Side-chain swaps in a nanobody designed against human SPO16

The target was human Protein SPO16 homolog (SPO16): MAESGKEKIKWTTTIIISSSLKSYEVATALENRSHKVRYSDSVENGSIIFSLSGVAFLLMDTKECLLSTEEIFLAKIEKFINIHQNSFLVLSAALHGPEEWKLMFRIQQRFLGCNLRILPVHNTVNAINLMCTIAKTTSKPYIDSICYRMITAKAYIIEQSPVWKTLQKIKLNSDSVNPN

The starting nanobody, numbered sequentially along its chain, was: AVQLQASGGGFVQPGGSLRLSCAASGFTFSSYAMGWFRQAPGKEREFVSAISGSGGSTYYADSVKGRFTISRDNSKNTVYLQMNSLRAEDTATYYCAKDTYPYSYTFEESDYDYWGQGTQVTVSS

The predicted pose of the binder on its target:
Amino acid sequence: MAESGKEKIKWTTTIIISSSLKSYEVATALENRSHKVRYSDSVENGSIIFSLSGVAFLLMDTKECLLSTEEIFLAKIEKFINIHQNSFLVLSAALHGPEEWKLMFRIQQRFLGCNLRILPVHNTVNAINLMCTIAKTTSKPYIDSICYRMITAKAYIIEQSPVWKTLQKIKLNSDSVNPN
Amino acid sequence: AVQLQASGGGFVQPGGSLRLSCAASGFTFSSYAMGWFRQAPGKEREFVSAISGSGGSTYYADSVKGRFTISRDNSKNTVYLQMNSLRAEDTATYYCAKDTYPYSYTFEESDYDYWGQGTQVTVSS
């Protein structure tokens, strides 16, 4: 066995996590995966942003959504997708039964034609694996490098700066245009 | 030019208290998180605590939770570290540092671009 039997280089990236998720299992697990994790008071509660990949995830618990008024959680989602061009809603529930599917359909109807993808998940591991897979798949070395330099000035990805919105549009359009 | 001036260190017996201060200038203080790091002789520098630009969020290394409190006064451009129940293993040079990026915070040393000169804290019987 060669010492060069070392594994291929593990993909690492920079992740901005809302302070609202600090100490939650999802945040701890992302820290443990050797990613560069930063926290922010200035992003929407429940946000996990892969700034170098140009994708953003909003974590919402379906129980909390069902206890909340429709206007409140729809407005939260609308605000999120207006900030992030390549947006994902991670809907967490232990079981996705009729009420959870009804909620998902309502959200899909409201945001038809918007760049929002909904990811039903059962647990933290499922959510992390999906988010990291999506972020890794959408990242490209040269696009990530350009966006990293612009985004790591970092004033632009907090508080919905006009520059951050522009950078997100450029990065997401480049990553989501897959000619072959 | 960014300047960070740490002060308030000294000699103290175990169980004692000290309050460190770090006066900052040369940047928009309220936009940036500030951190405290420490380095004991012969050891690597380690994260102690961080506070967001607004002061709304704080973070502590496990070794200091419950004993240390970080705070800031944005009107005086100053960050503080109140250290209570000090132990011999808290002996180190304490550095304040400015986060490279506004509106977020981290405990990763590599994300801090400006550092104070440090202040010595010695806890001994």

Every structure and effect on binding described here was predicted by computation rather than measured.

1. Swapping Thr100 to Ile and Ser104 to Val in the nanobody's CDR3 sent computed binding sharply down. Thr100 had had no stable partner, but Ser104 had rested against target Ser40 and hydrogen-bonded to target Arg38 through both backbone and side chain. The variant could not be placed reliably on SPO16. Branched, nonpolar valine may have suited this polar site poorly, although the swaps were not tested separately here. The starting design remained the template, the best design so far and the basis for the next variant.

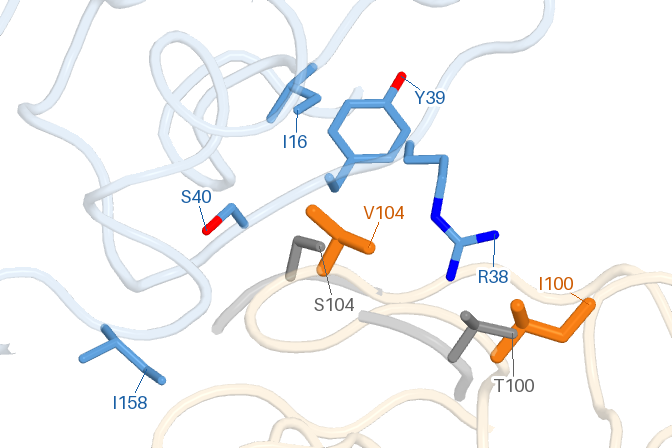
Ser104 to Val and Thr100 to Ile, with old side chains in gray, new ones in orange, and target Ile16, Arg38, Tyr39, Ser40 and Ile158 in blue. Each close-up shows one of several predicted models, with close polar atoms joined by dashes; the text follows the consensus of the predictions, so the two can differ.

2. Thr100 to Ile with Ser110 to Glu, both in CDR3, was predicted to be probably deleterious. Ile100 found no partner, while Glu110 formed a salt bridge with target Lys36, which serine had only grazed. The nanobody also shifted, bringing its Phe107 against target Lys22 and breaking the backbone hydrogen bond from its Thr58 to that lysine. This rearrangement may have cost more than the charge pair supplied. The template was unchanged.

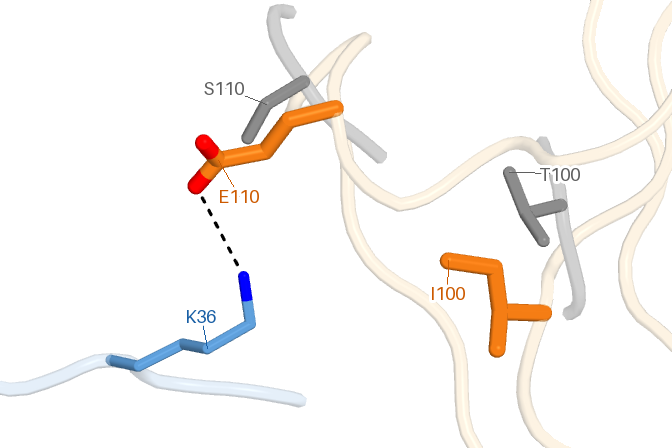
Ser110 to Glu and Thr100 to Ile, shown with target Lys36.

3. With Tyr103 to Gln and Phe107 to Arg in CDR3, computed binding went up. Gln103 kept the backbone hydrogen bond to target Ser40 and added a bond to Ser42, whose hydroxyl is a natural partner for an amide. Arg107 gave up phenylalanine's packing against target Glu31 without making a lasting contact, and nanobody Tyr105 gained packing against target Lys22. Either swap could have been responsible, and both entered the template.

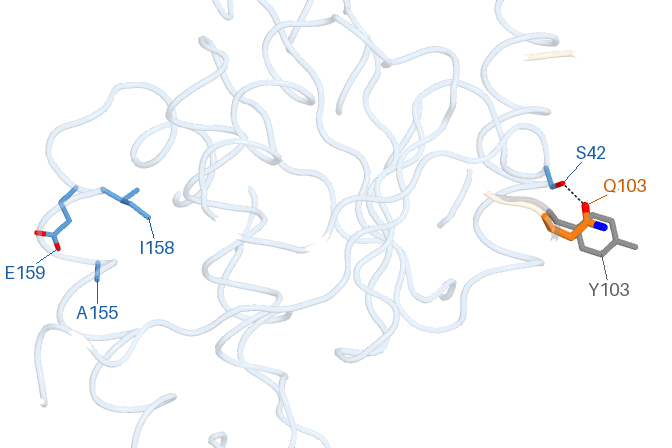
Tyr103 to Gln, shown with target Ser42, Ala155, Ile158 and Glu159.

4. The combination of Thr100 to Ile, Gln103 to Trp and Arg107 to Phe was predicted to be deleterious. In a shifted pose, Ile100 brushed target Lys165 and Phe107 again lay against target Glu31. Trp103 retained the backbone bond to target Ser40 but lost the bond to Ser42. Trading polar side chains for hydrophobic ones plausibly suited this surface poorly, though no single swap could be blamed. None was kept.

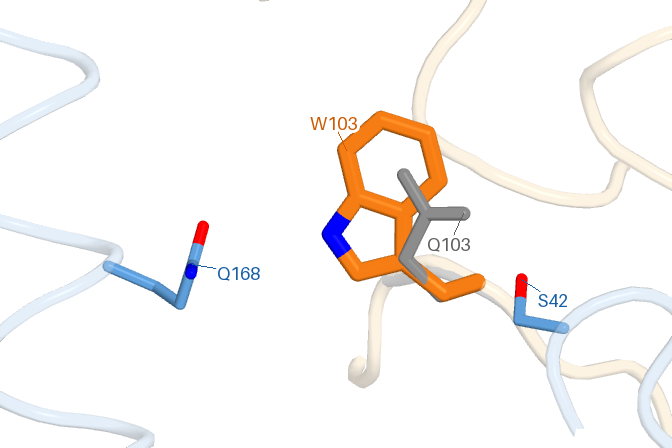
Gln103 to Trp with target Ser42 and Gln168, the template superposed on the variant's pose.

5. Gly56 to Thr, in CDR2, left computed binding about the same. Threonine hydrogen-bonded to target Asp41, which glycine had scarcely reached, and nanobody Tyr101 gained contacts with target Leu172 and Asn173. These additions did not explain the lack of benefit, although Asp41 may already have been well served by nearby CDR2 serines. The template kept Gly56.

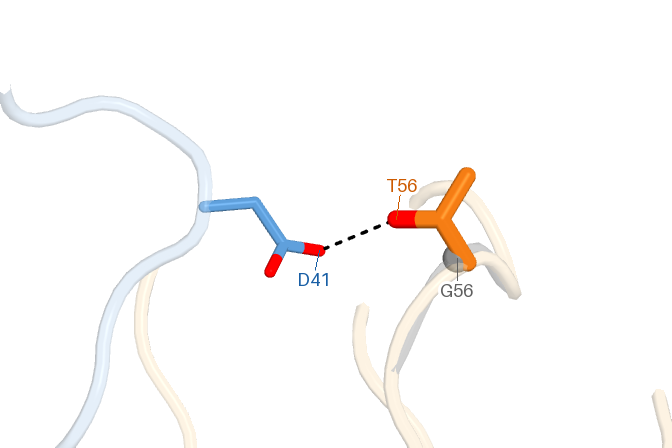
Gly56 to Thr with target Asp41, the template superposed on the variant's pose.

6. On its own, Thr100 to Ile was predicted to be neutral. Neither side chain engaged SPO16 consistently, and new contacts between nanobody Tyr114 and the target's terminal Asn180 brought no evident advantage. The swap was not retained. Its neutrality pointed to Val104 as the liability in variant 1 and, more tentatively, to Glu110 in variant 2, though those variants had an earlier template.

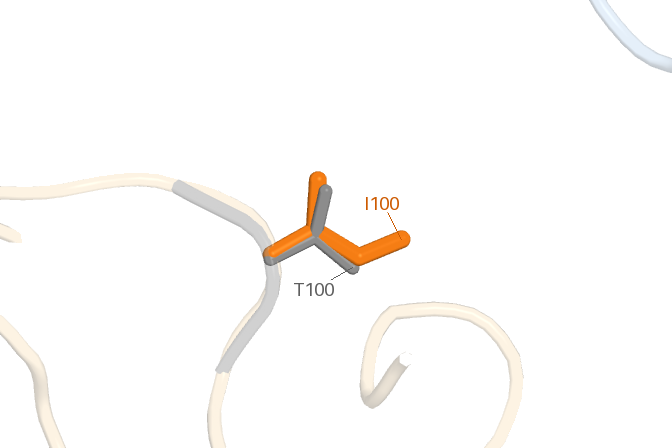
Thr100 to Ile, with the template superposed on the variant's pose and no target residue near enough to draw.

7. Glu108 to Tyr together with Glu109 to His, in CDR3, was predicted to be beneficial. Glu108 had only skimmed target Lys36 and Val37, whereas tyrosine packed against both and hydrogen-bonded to target Glu31. Its ring could thus cover the strand while its hydroxyl reached the neighbouring helix. Position 109 had no persistent contact before or after. The gains apparently outweighed two lost hydrogen bonds, from nanobody Tyr59 to target Glu31 and from nanobody Thr106 to the target Val37 backbone. This variant became the template.

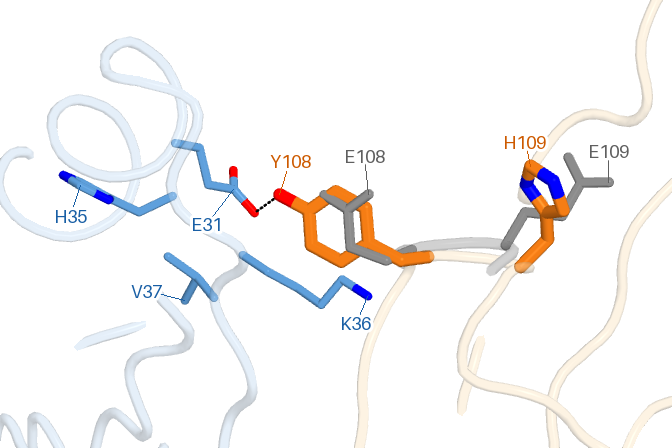
Glu108 to Tyr and Glu109 to His, shown with target Glu31, His35, Lys36 and Val37.

8. After the swaps Gly56 to Arg, Pro102 to Lys and His109 to Glu, computed binding was essentially unchanged. Arg56 lay against target Asp41 and bonded to its backbone, but formed no salt bridge despite their opposite charges. CDR3 positions 102 and 109 remained without regular partners. Nanobody Ser54 gained a hydrogen bond to Asp41, while Gln103 exchanged its bond to target Ser42 for packing, so gains and losses may have cancelled. The template stood.

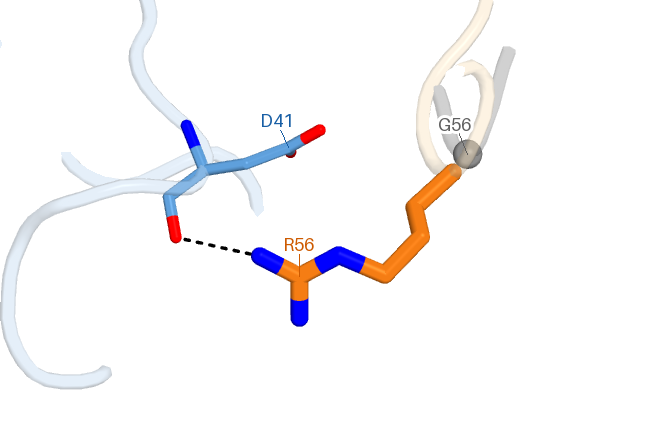
Gly56 to Arg, shown with target Asp41.

9. A variant carrying Gly53 to Ser and Gly56 to Arg in CDR2, plus Gln103 to Arg and Arg107 to Lys in CDR3, was predicted to be slightly beneficial. Position 53 stayed out of the interface, and Arg56 covered target Asp41 more fully than glycine had. Arg103 preserved the backbone bond to target Ser40 and leaned on Ser42 instead of hydrogen-bonding to it. Lys107 maintained a salt bridge to target Glu31 that Arg107 had by then acquired. The small gain could not be assigned to one swap, and all four were carried forward.

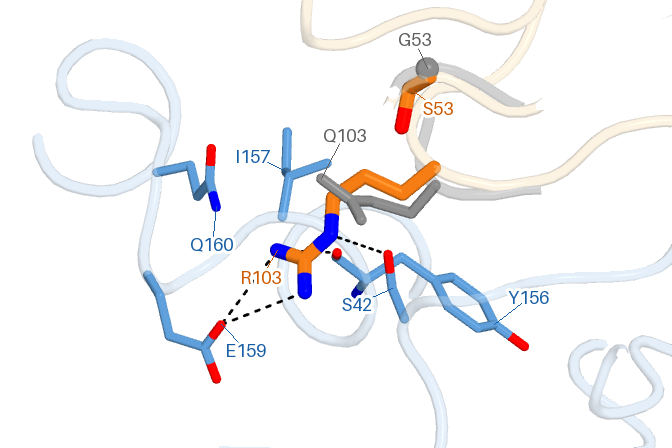
Gln103 to Arg and Gly53 to Ser with target Ser42, Tyr156, Ile157, Glu159 and Gln160, the template superposed on the variant's pose.

10. When Asp99 was swapped to Tyr in CDR3, computed binding went down steeply. Aspartate had formed a salt bridge with target Arg38, and with tyrosine no dependable bound arrangement emerged. The loss of the negative charge, the bulk of the ring, or both probably disrupted a central anchor. The template retained Asp99.

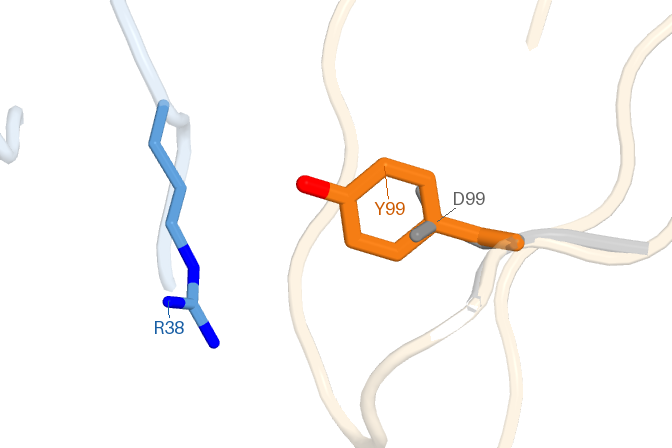
Asp99 to Tyr with target Arg38, the template superposed on the variant's pose.

11. The single swap His109 to Glu was predicted to be neutral. Neither residue held a contact with SPO16, and the template kept histidine. Because restoring the original glutamate made little difference, the gain in variant 7 most likely came from Tyr108.

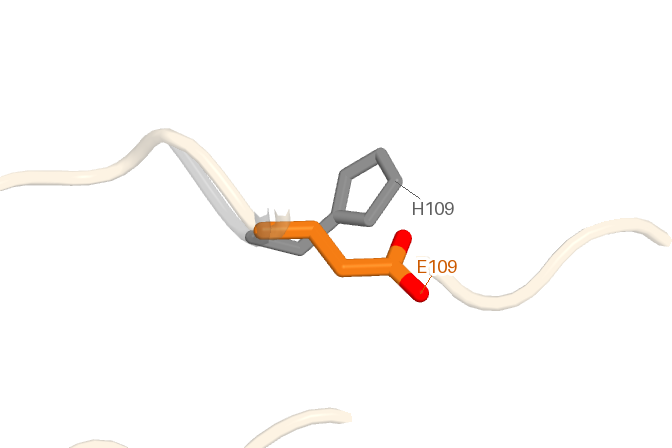
His109 to Glu, with no target residue near enough to draw.

12. Tyr32 to Asn in CDR1, combined with Lys107 to Arg and His109 to Glu, left computed binding level with the template. Positions 32 and 109 had no stable target partner in either form. Arg107 paired with target Glu31 as lysine had, suggesting that either positive side chain could serve. The swaps were not adopted.

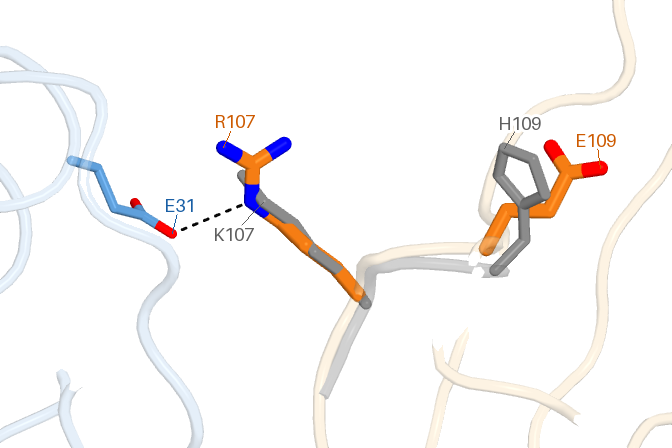
Lys107 to Arg and His109 to Glu, shown with target Glu31.

13. With Ser54 to Arg in CDR2 and Ser104 to Glu in CDR3, computed binding went down. Ser54's hydrogen bond to target Asp41 gave way to a glancing contact, and nanobody Arg56 lost its packing there. Glu104 replaced serine's hydrogen bonds to target Arg38 with a salt bridge and packed against target Ile16. Nanobody Tyr108 and Asp111 also gained contacts, with target Val37 and Arg38 respectively. The two serines' bonds may have been worth more than these additions, but their contributions were not separated. The template was retained.

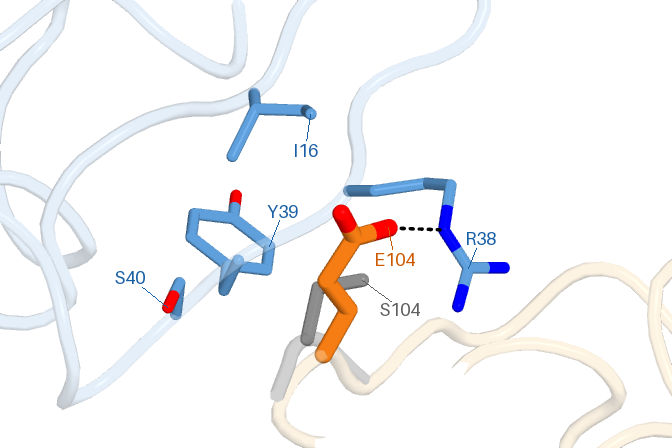
Ser104 to Glu, shown with target Ile16, Arg38, Tyr39 and Ser40.

14. Ser53 to Asn, Lys107 to Arg and His109 to Glu were together predicted to be neutral. Positions 53 and 109 still lacked lasting contacts. Arg107 only grazed target Glu31, where lysine had made a salt bridge, and nanobody Tyr108 lost its hydrogen bond to the same residue. The unchanged outcome suggested that these polar contacts were not essential. The template stayed as it was.

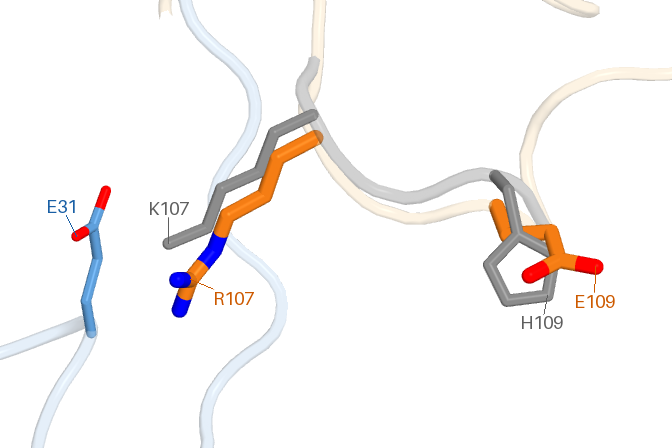
Target Glu31 with the swaps Lys107 to Arg and His109 to Glu.

The best design overall was variant 9, which had a confidently modelled interface and was predicted to bind far better than the starting nanobody. Its net swaps were Gly53 to Ser, Gly56 to Arg, Tyr103 to Arg, Phe107 to Lys, Glu108 to Tyr and Glu109 to His, giving: AVQLQASGGGFVQPGGSLRLSCAASGFTFSSYAMGWFRQAPGKEREFVSAISSSGRSTYYADSVKGRFTISRDNSKNTVYLQMNSLRAEDTATYYCAKDTYPRSYTKYHSDYDYWGQGTQVTVSS

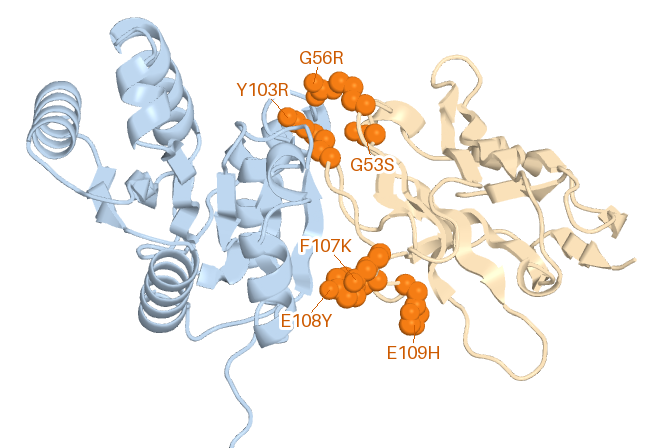
The final complex, with SPO16 in pale blue, the nanobody in pale orange and side chains that differ from the start as orange spheres.

The predictions favored a CDR3 that followed the target strand from Lys36 to Ser40, held by backbone hydrogen bonds at nanobody positions 103 to 105. Acidic side chains met the strand's positive charges, Asp99 pairing with target Arg38 and Asp111 with both Lys36 and Arg38. Nanobody Tyr101 and Tyr105 supplied aromatic packing, though they and Asp111 were never varied. A small polar serine appeared preferable at 104, as did a tyrosine at 108 to cover target Lys36 and Val37. The better designs carried Gln or Arg at 103 and Lys or Arg at 107. In CDR2, serines 52, 54 and 57 offered hydroxyls to target Asp41, while Thr58 and Tyr59 held target Lys22.

Nanobody positions 56, 100 and 109 tolerated the alternatives tried. The predictions argued against tyrosine in place of Asp99 and, less directly, against Val or Glu at 104, Arg at 54, and paired aromatics at 103 and 107. They also gave no support for adding a salt bridge at the expense of existing hydrogen bonds.